Target, a response regulatory domain-containing protein: MRVYLADDDQDDRLFFSDALKELPIKIDLTTFQNGVDLMADLFSEEPLPKAIFLDLKMPMMDGFECLADIKAEEKFNGIDVIIYSTSFNDWEVEKLQEMGANSYLQKPSSFNQLKTVLYQCLETIKTNVGKSEEERLQFSVLK

Starting binder, a 79-residue minibinder: QSPMERYERLPSKVQEYVAEQLGPEAMELVRRHHRHHHDSPETRTALSNLPKFADVGYHRYLRRERRRHRHRHHHRHHQ

The two are predicted to dock like this:
Amino acid sequence: MRVYLADDDQDDRLFFSDALKELPIKIDLTTFQNGVDLMADLFSEEPLPKAIFLDLKMPMMDGFECLADIKAEEKFNGIDVIIYSTSFNDWEVEKLQEMGANSYLQKPSSFNQLKTVLYQCLETIKTNVGKSEEERLQFSVLK
Amino acid sequence: QSPMERYERLPSKVQEYVAEQLGPEAMELVRRHHRHHHDSPETRTALSNLPKFADVGYHRYLRRERRRHRHRHHHRHHQ
Repeated sequence: MRVYLADDDQDDRLFFSDALKELPIKIDLTTFQNGVDLMADLFSEEPLPKAIFLDLKMPMMDGFECLADIKAEEKFNGIDVIIYSTSFNDWEVEKLQEMGANSYLQKPSSFNQLKTVLYQCLETIKTNVGKSEEERLQFSVLK
Repeated sequence: QSPMERYERLPSKVQEYVAEQLGPEAMELVRRHHRHHHDSPETRTALSNLPKFADVGYHRYLRRERRRHRHRHHHRHHQ
């Protein structure tokens, strides 16, 4: 399964990568340090990911801008976009859901919690393969 | 074709977006490179970011063109 992470924090990228390596799911992870690098890859000839974990606060293009541009392109409709943020704010979560985010994942503080929530999220993504955008619009908040 | 030549072929609204995102300093480095082949870490960064913002801007431009087509279609159904 091809998965992208866009997050400007090196420690968060490493934490995420290490957690994925311990899961019983084969993940091909690519990471990006900012939103414009993510978008450049999505518009390239490279194969599209099944899912994008998207941090909200990033340089050059933030997660809100990236989400808006991703959801505006029909060719990206097969991609699940999971917001991956340190904060939990009801207003932001509602806004992100309205913008078409598939899930909201609050960044866990423990490695074991991260493995648990990532496993749950990735299993849901596996069942969404081949579904339409409307069939995949089951917004969830994972903490 | 050079990075500056590709940029100049974009729609004017896309050129404006790219210049806003890079800023006047980075745009000057791109122009200087085109004219004099000036090379520096800052110039390489500007040249790397130029096509990335061009892609973002161009896809936003195409989305606006598609919305104008859909808008005219909806008006016909209302009339």

The site on the target combined a nonpolar patch (V36, M39, A40 and F43 in helix, M60 and M61 in a loop) with the acidic residues D37, E65, D69 and E73, along with A72 and K75. The starting binder met it with helix 4. Binder F53 lay against target V36 and M60, V56 against M61, and H59 against F43. Binder K52 formed a salt bridge to D37 and touched A40, R60 paired with E65 and D69, and R63 paired with D69 while resting on A72.

All structures and binding effects here came from predicted complexes and assessments of their interfaces, and none was measured.

## Step 1: R63->I

With R63->I, the binder was predicted to grip the target far worse. Arginine had supplied a salt bridge to target D69 and contact with A72, and the isoleucine variant could not be placed reliably. A short, uncharged side chain probably could not serve this acidic part of the site. The starting design remained the running best.

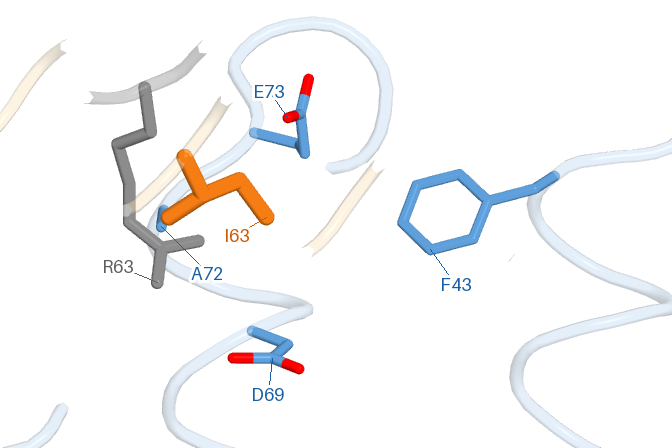
R63->I near target D69, A72 and E73, with the old side chain in gray, the new one in orange and target residues in blue. In every panel, a dashed line is a polar contact in that particular model; only those that persist from model to model count as bonds in the text.

## Step 2: D55->K

Predicted binding under D55->K was improved. The aspartate had only grazed target F43, whereas lysine lay against both A40 and F43, and binder K52 added packing against D37. The longer hydrocarbon stem likely suited this nonpolar surface, and shedding a negative charge may have helped at an acidic site. The swap was carried forward.

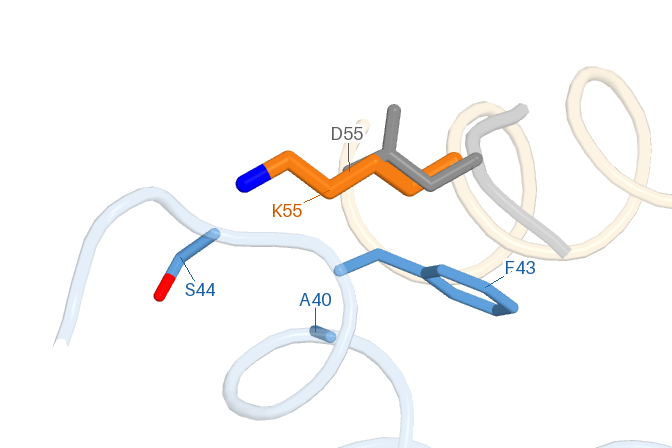
D55->K beside target A40, F43 and S44.

## Step 3: F53->W/K55->R

With F53->W/K55->R introduced, computed affinity fell sharply. Binder F53 had covered target V36 and M60, and K55 had covered A40 and F43, but the variant had no dependable binding mode. The larger side chains may have crowded the patch, though their effects could not be separated. Neither was kept.

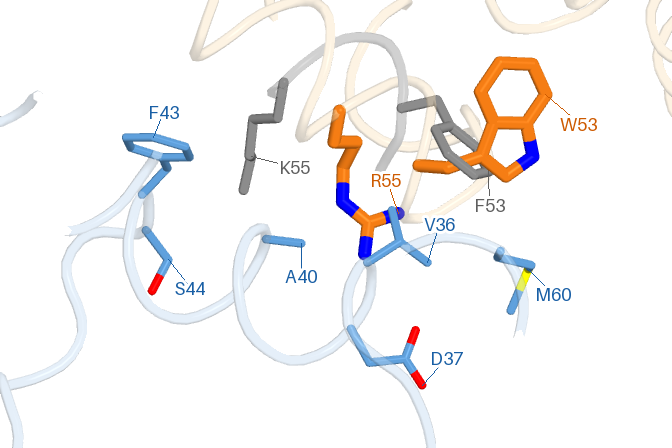
F53->W/K55->R laid onto the earlier design's pose, with target V36, A40, F43 and M60.

## Step 4: Q21->R

Modelling suggested that Q21->R enhanced recognition of the target. From binder helix 2, glutamine had scarcely reached target M60. Arginine hydrogen-bonded to the M60 backbone and formed a salt bridge with E65, while binder R60 regained its own bridge to E65. Its length and charged tip apparently gave a second helix a hold on the site. R21 joined K55 in the running best.

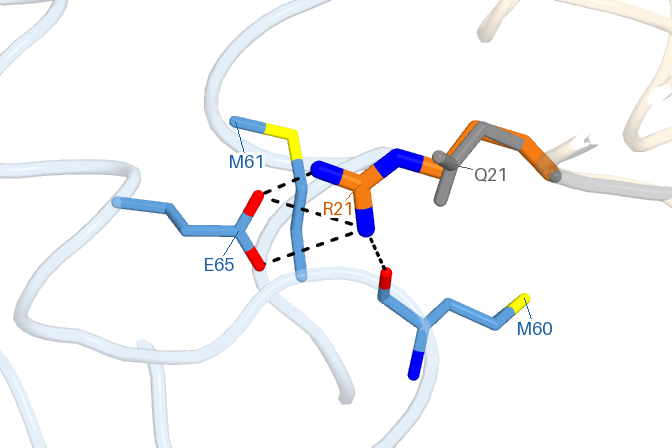
Q21->R with target M60, M61 and E65.

## Step 5: K55->E

With K55->E, the modelled grip on the target was weaker. Glutamate still met target F43 but lost lysine's contact with A40. Both acidic residues had now fared worse than lysine here, suggesting that negative charge was unwelcome. K55 stayed.

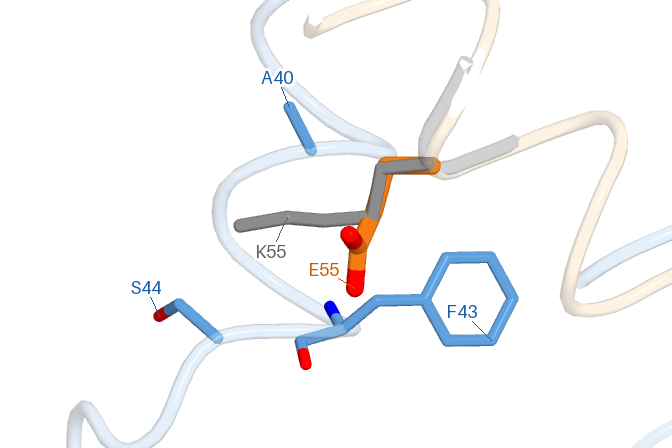
K55->E next to target A40, F43 and S44.

## Step 6: R21->K/R63->E

Binding under R21->K/R63->E was predicted to be severely impaired. In the running best, binder R21 held target M60 and E65, while R63 bridged to both D69 and E73 and touched A72. No trustworthy complex emerged for the variant. Repulsion between the new glutamate and those acids was a plausible cause, although lysine at 21 may have contributed. The pair was dropped.

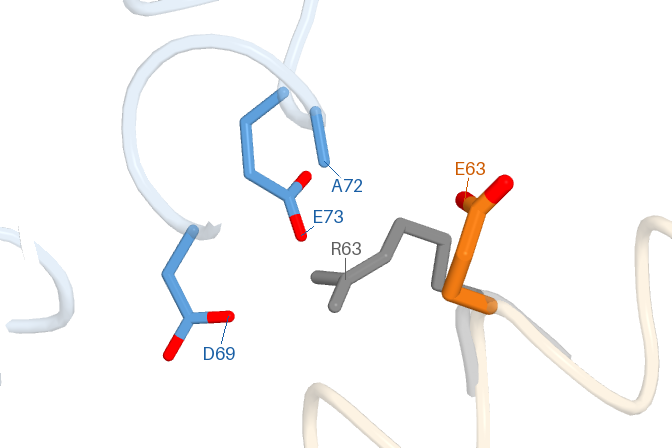
R63->E superimposed on the earlier design's pose, near target D69, A72 and E73.

## Step 7: R21->F/K55->R

With R21->F/K55->R in place, expected affinity dropped steeply. The binder's position became uncertain, leaving no new contacts to read. Phenylalanine could not reproduce the polar bonds from binder R21 to target M60 and E65, but arginine at 55 might also have disturbed the packing on A40 and F43. The running best was unchanged.

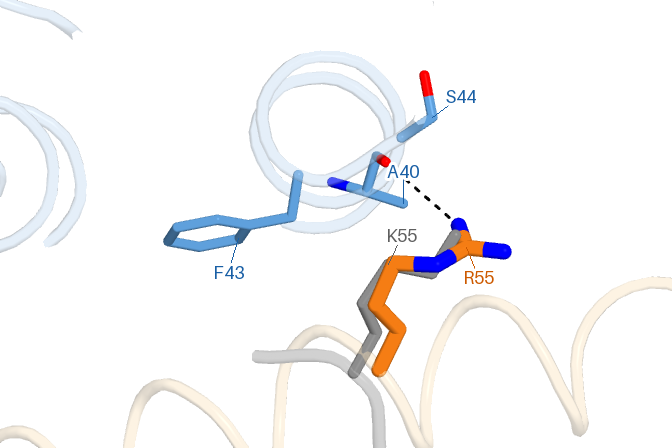
K55->R alongside target A40, F43 and S44.

## Step 8: F53->M

The prediction was that F53->M hindered recognition. Phenylalanine had spanned target V36 and M60, while methionine kept only V36. A new contact between binder V56 and target M39 did not make up the difference. The flat ring probably filled this spot better than a flexible chain, and F53 was retained.

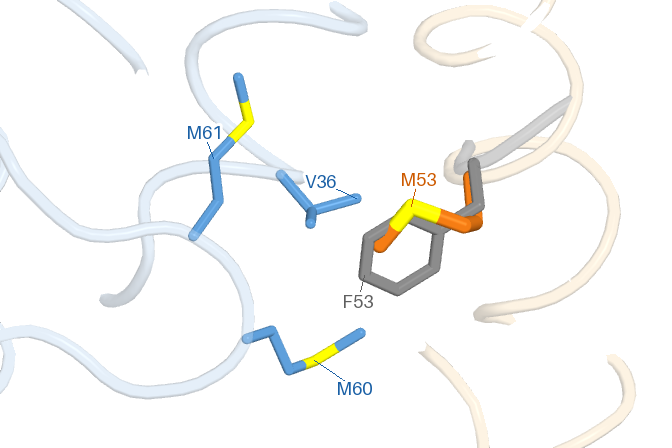
F53->M with target V36, M60 and M61.

## Step 9: F53->W/H59->Q

With F53->W/H59->Q, the binder was computed to hold the target much less well. The swaps replaced two binder rings, F53 against target V36 and M60 and H59 against F43, and no convincing arrangement resulted. Tryptophan had now appeared in two large losses, each time with another swap that could share the blame. Both swaps were set aside.

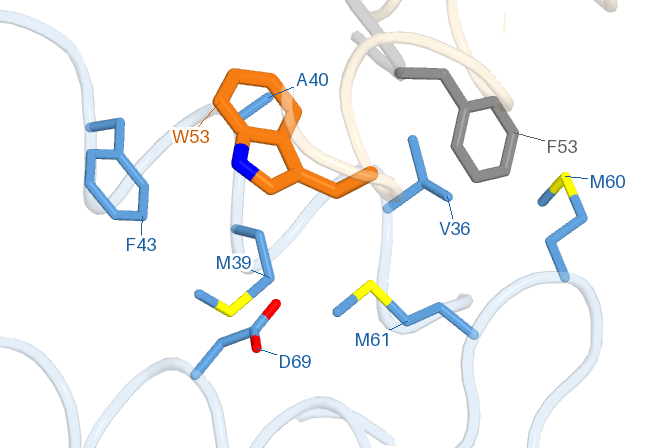
F53->W among target residues including V36, M39, M60 and M61.

## Step 10: K55->I/R72->H

Modelled binding under K55->I/R72->H was improved. Isoleucine kept the contact with target F43 and gave up A40, while binder position 72 had no lasting target contact before or after. A fully nonpolar side chain against the F43 ring was a reasonable explanation, but neither swap was tested alone. Both entered the running best, alongside R21.

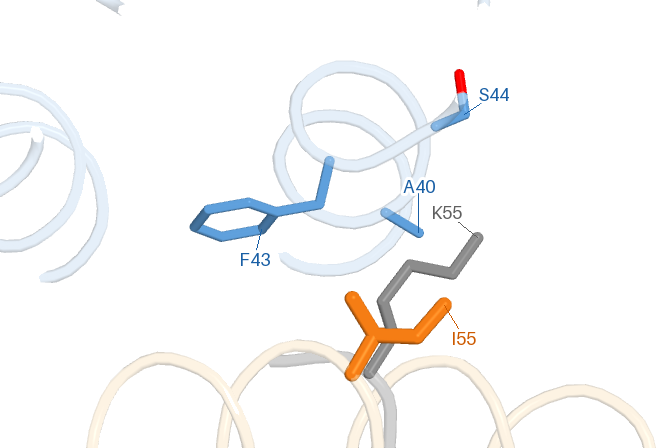
K55->I beside target A40, F43 and S44.

## Step 11: H59->T

With H59->T introduced, predicted affinity fell a long way. Threonine still touched target F43, as histidine had, but binder R63 lost its packing against E73. The small branched side chain may have been a poor substitute for a ring, though these modest contact changes did not fully explain so large a loss. H59 stayed.

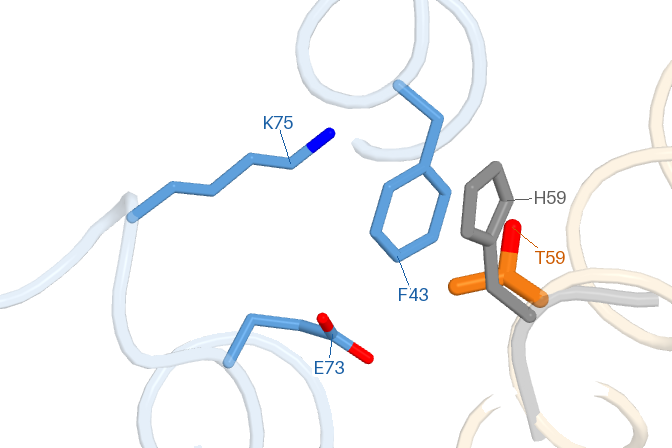
H59->T near target F43, E73 and K75.

## Step 12: R21->V/H59->F

Modelling indicated that R21->V/H59->F greatly hindered recognition. The variant found no well-defined seat on the target. Valine lacked the reach and charge with which binder R21 had engaged target M60 and E65. Whether phenylalanine alone could replace H59 against target F43 remained open. Neither swap was adopted.

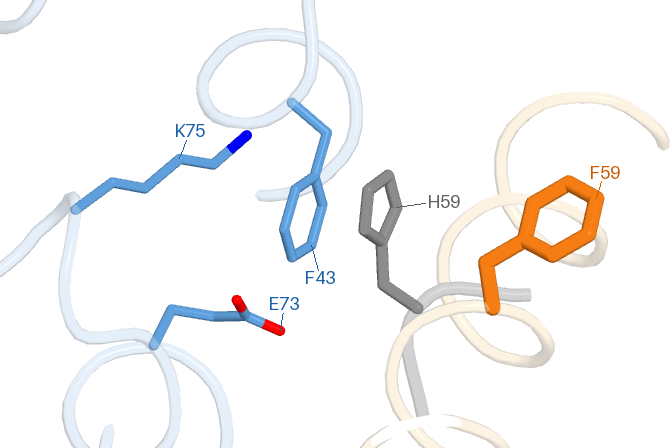
H59->F laid over the earlier design's pose, with target F43, E73 and K75.

## Step 13: R63->K

With R63->K, the predicted grip was far weaker. Lysine kept the contact with target A72 but lost the salt bridges to D69 and E73 and the packing against E73. Positive charge alone therefore seemed insufficient, and arginine's longer reach and broad guanidinium group were probably needed to span both acids. R63 was retained.

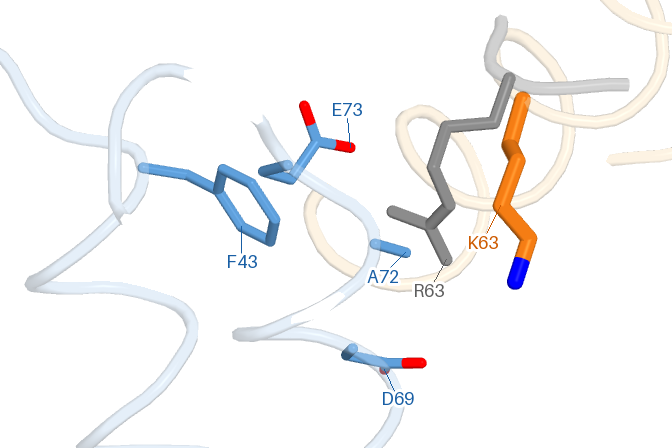
R63->K with target D69, A72 and E73.

## Step 14: N49->D

Computed binding under N49->D was impaired. Asparagine had only brushed target M60, whereas aspartate settled against it, and binder I55 gained contact with A40. These added contacts did not explain the loss. One possibility was the cost of holding a negative charge against a nonpolar residue in an acidic site. N49 stayed.

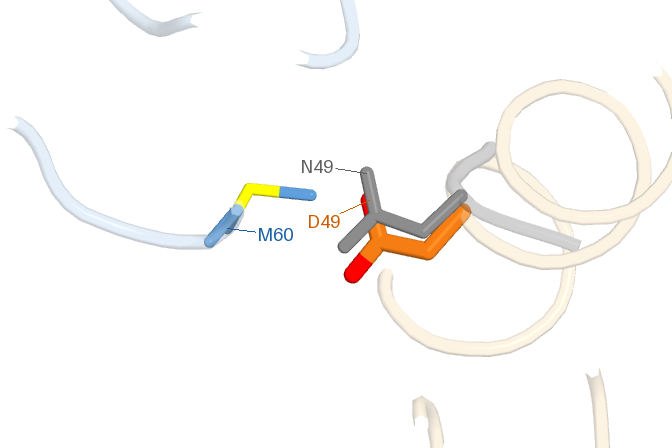
N49->D next to target M60.

## Step 15: R21->L/F53->Y

With R21->L/F53->Y introduced, modelled affinity fell heavily. Leucine lost the hydrogen bond to target M60 and the salt bridge to E65, and only skimmed M61. Tyrosine preserved phenylalanine's contacts with V36 and M60. That pointed to binder position 21 as the likelier cause, without isolating it. The pair was not kept.

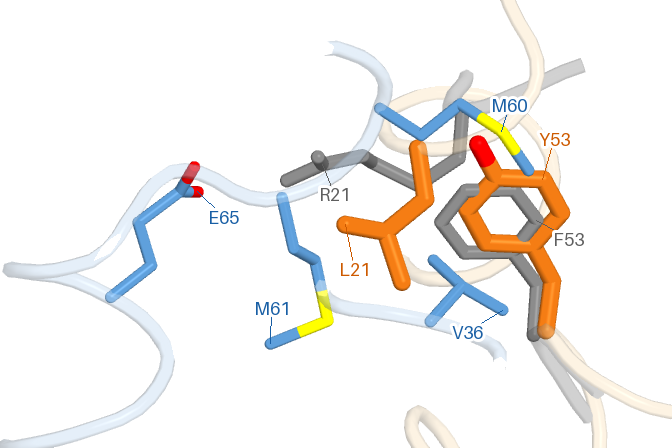
R21->L/F53->Y with target V36, M60, M61 and E65.

## Step 16: R63->Y

The model suggested that R63->Y strongly hindered recognition. Like lysine, tyrosine touched target A72 but engaged neither D69 nor E73. Packing on A72 apparently could not compensate for the missing salt bridges, and the running best kept its arginine.

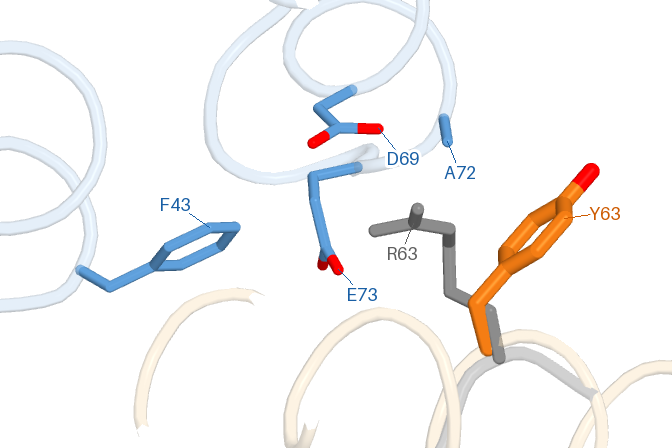
R63->Y near target D69, A72 and E73.

## Step 17: R66->K

With R66->K, the binder was expected to grip the target about as well as before. Arginine had formed a salt bridge with target E73, while lysine made no persistent contact. This bridge seemed dispensable, perhaps because binder R63 also paired with E73. The running best stayed as it was.

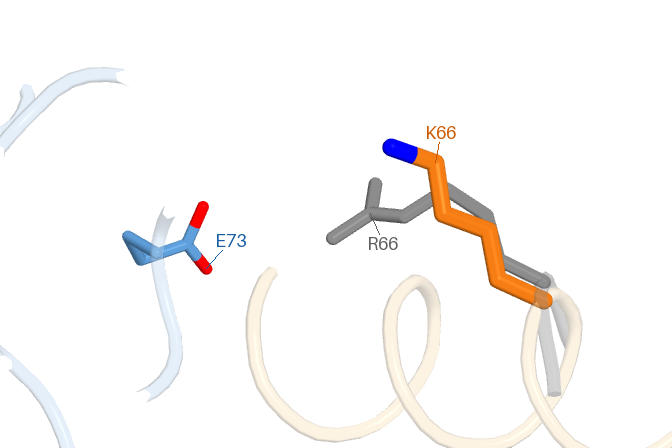
R66->K beside target E73.

## Step 18: F53->Y/V56->I

Predicted binding under F53->Y/V56->I was roughly preserved. Tyrosine again covered target V36 and M60. Isoleucine extended valine's contact with M61 to V36 and M39, and binder I55 picked up A40. The extra packing brought no net gain, so the swaps were either both tolerated or offset each other. Neither was carried forward.

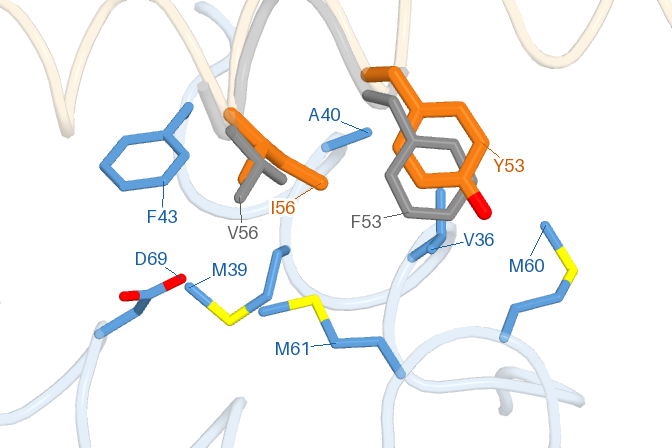
F53->Y/V56->I among target V36, M39, A40, M60 and M61.

## Step 19: F53->W/R70->H

With F53->W/R70->H introduced, computed affinity fell sharply. Tryptophan still met target V36 and M60, but the binder shifted and its R63 lost packing against E73. Binder position 70 made no stable target contact with either residue. The bulky indole was the likelier cause, consistent with both earlier tryptophan variants, although it was never tested alone. The swaps were discarded.

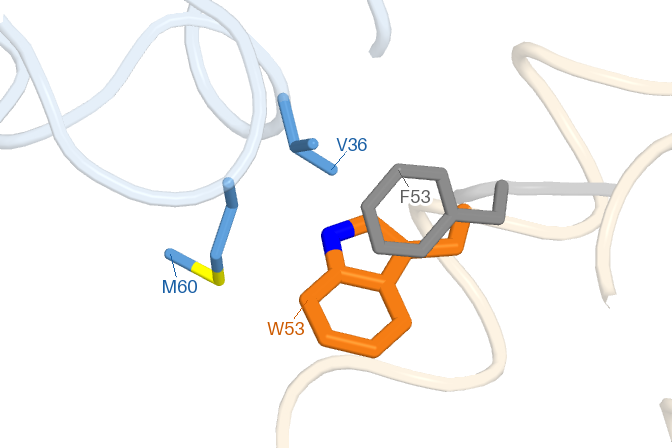
F53->W with target V36 and M60.

## The overall best design

The best design was the one from step 10: QSPMERYERLPSKVQEYVAERLGPEAMELVRRHHRHHHDSPETRTALSNLPKFAIVGYHRYLRRERRRHRHHHHHRHHQ

It differed from the start by Q21->R/D55->I/R72->H and was predicted to bind far better, with a confidently modelled interface.

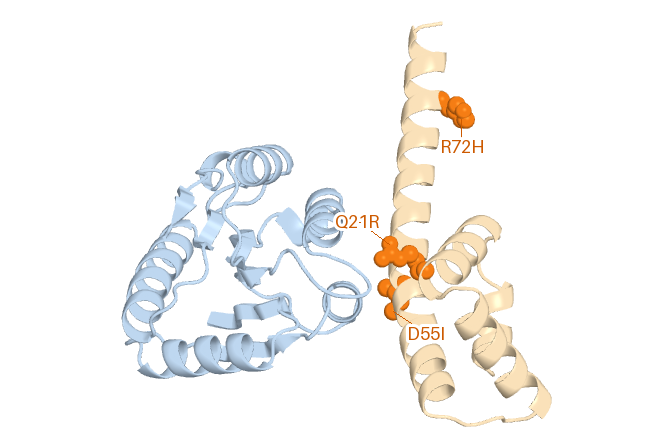
The whole final complex, with the target in pale blue, the binder in pale orange and the side chains changed by Q21->R/D55->I/R72->H as orange spheres.

## What this target wants

The predictions favored a binder helix that covered the nonpolar patch and presented arginines to the neighbouring acids. Binder R63, spanning target D69 and E73, tolerated none of the replacements tried, including lysine. R21 added support from helix 2 through target E65 and the M60 backbone. Binder K52 (to D37) and R60 (to E65 and D69) also formed salt bridges but were never varied, while R66 could become lysine with little effect.

Over the patch, the predictions favored a single aromatic ring at binder 53 against target V36 and M60, and a branched nonpolar residue at 56 against M61. F53 with V56 did about as well as Y53 with I56. Against target F43, they favored histidine at binder 59 and hydrocarbon contact at 55, from lysine or, in the best design and together with H72, isoleucine.

They argued against acids at binder 49 and 55, methionine and probably tryptophan at 53, threonine at 59, and giving up arginine at 21 or 63.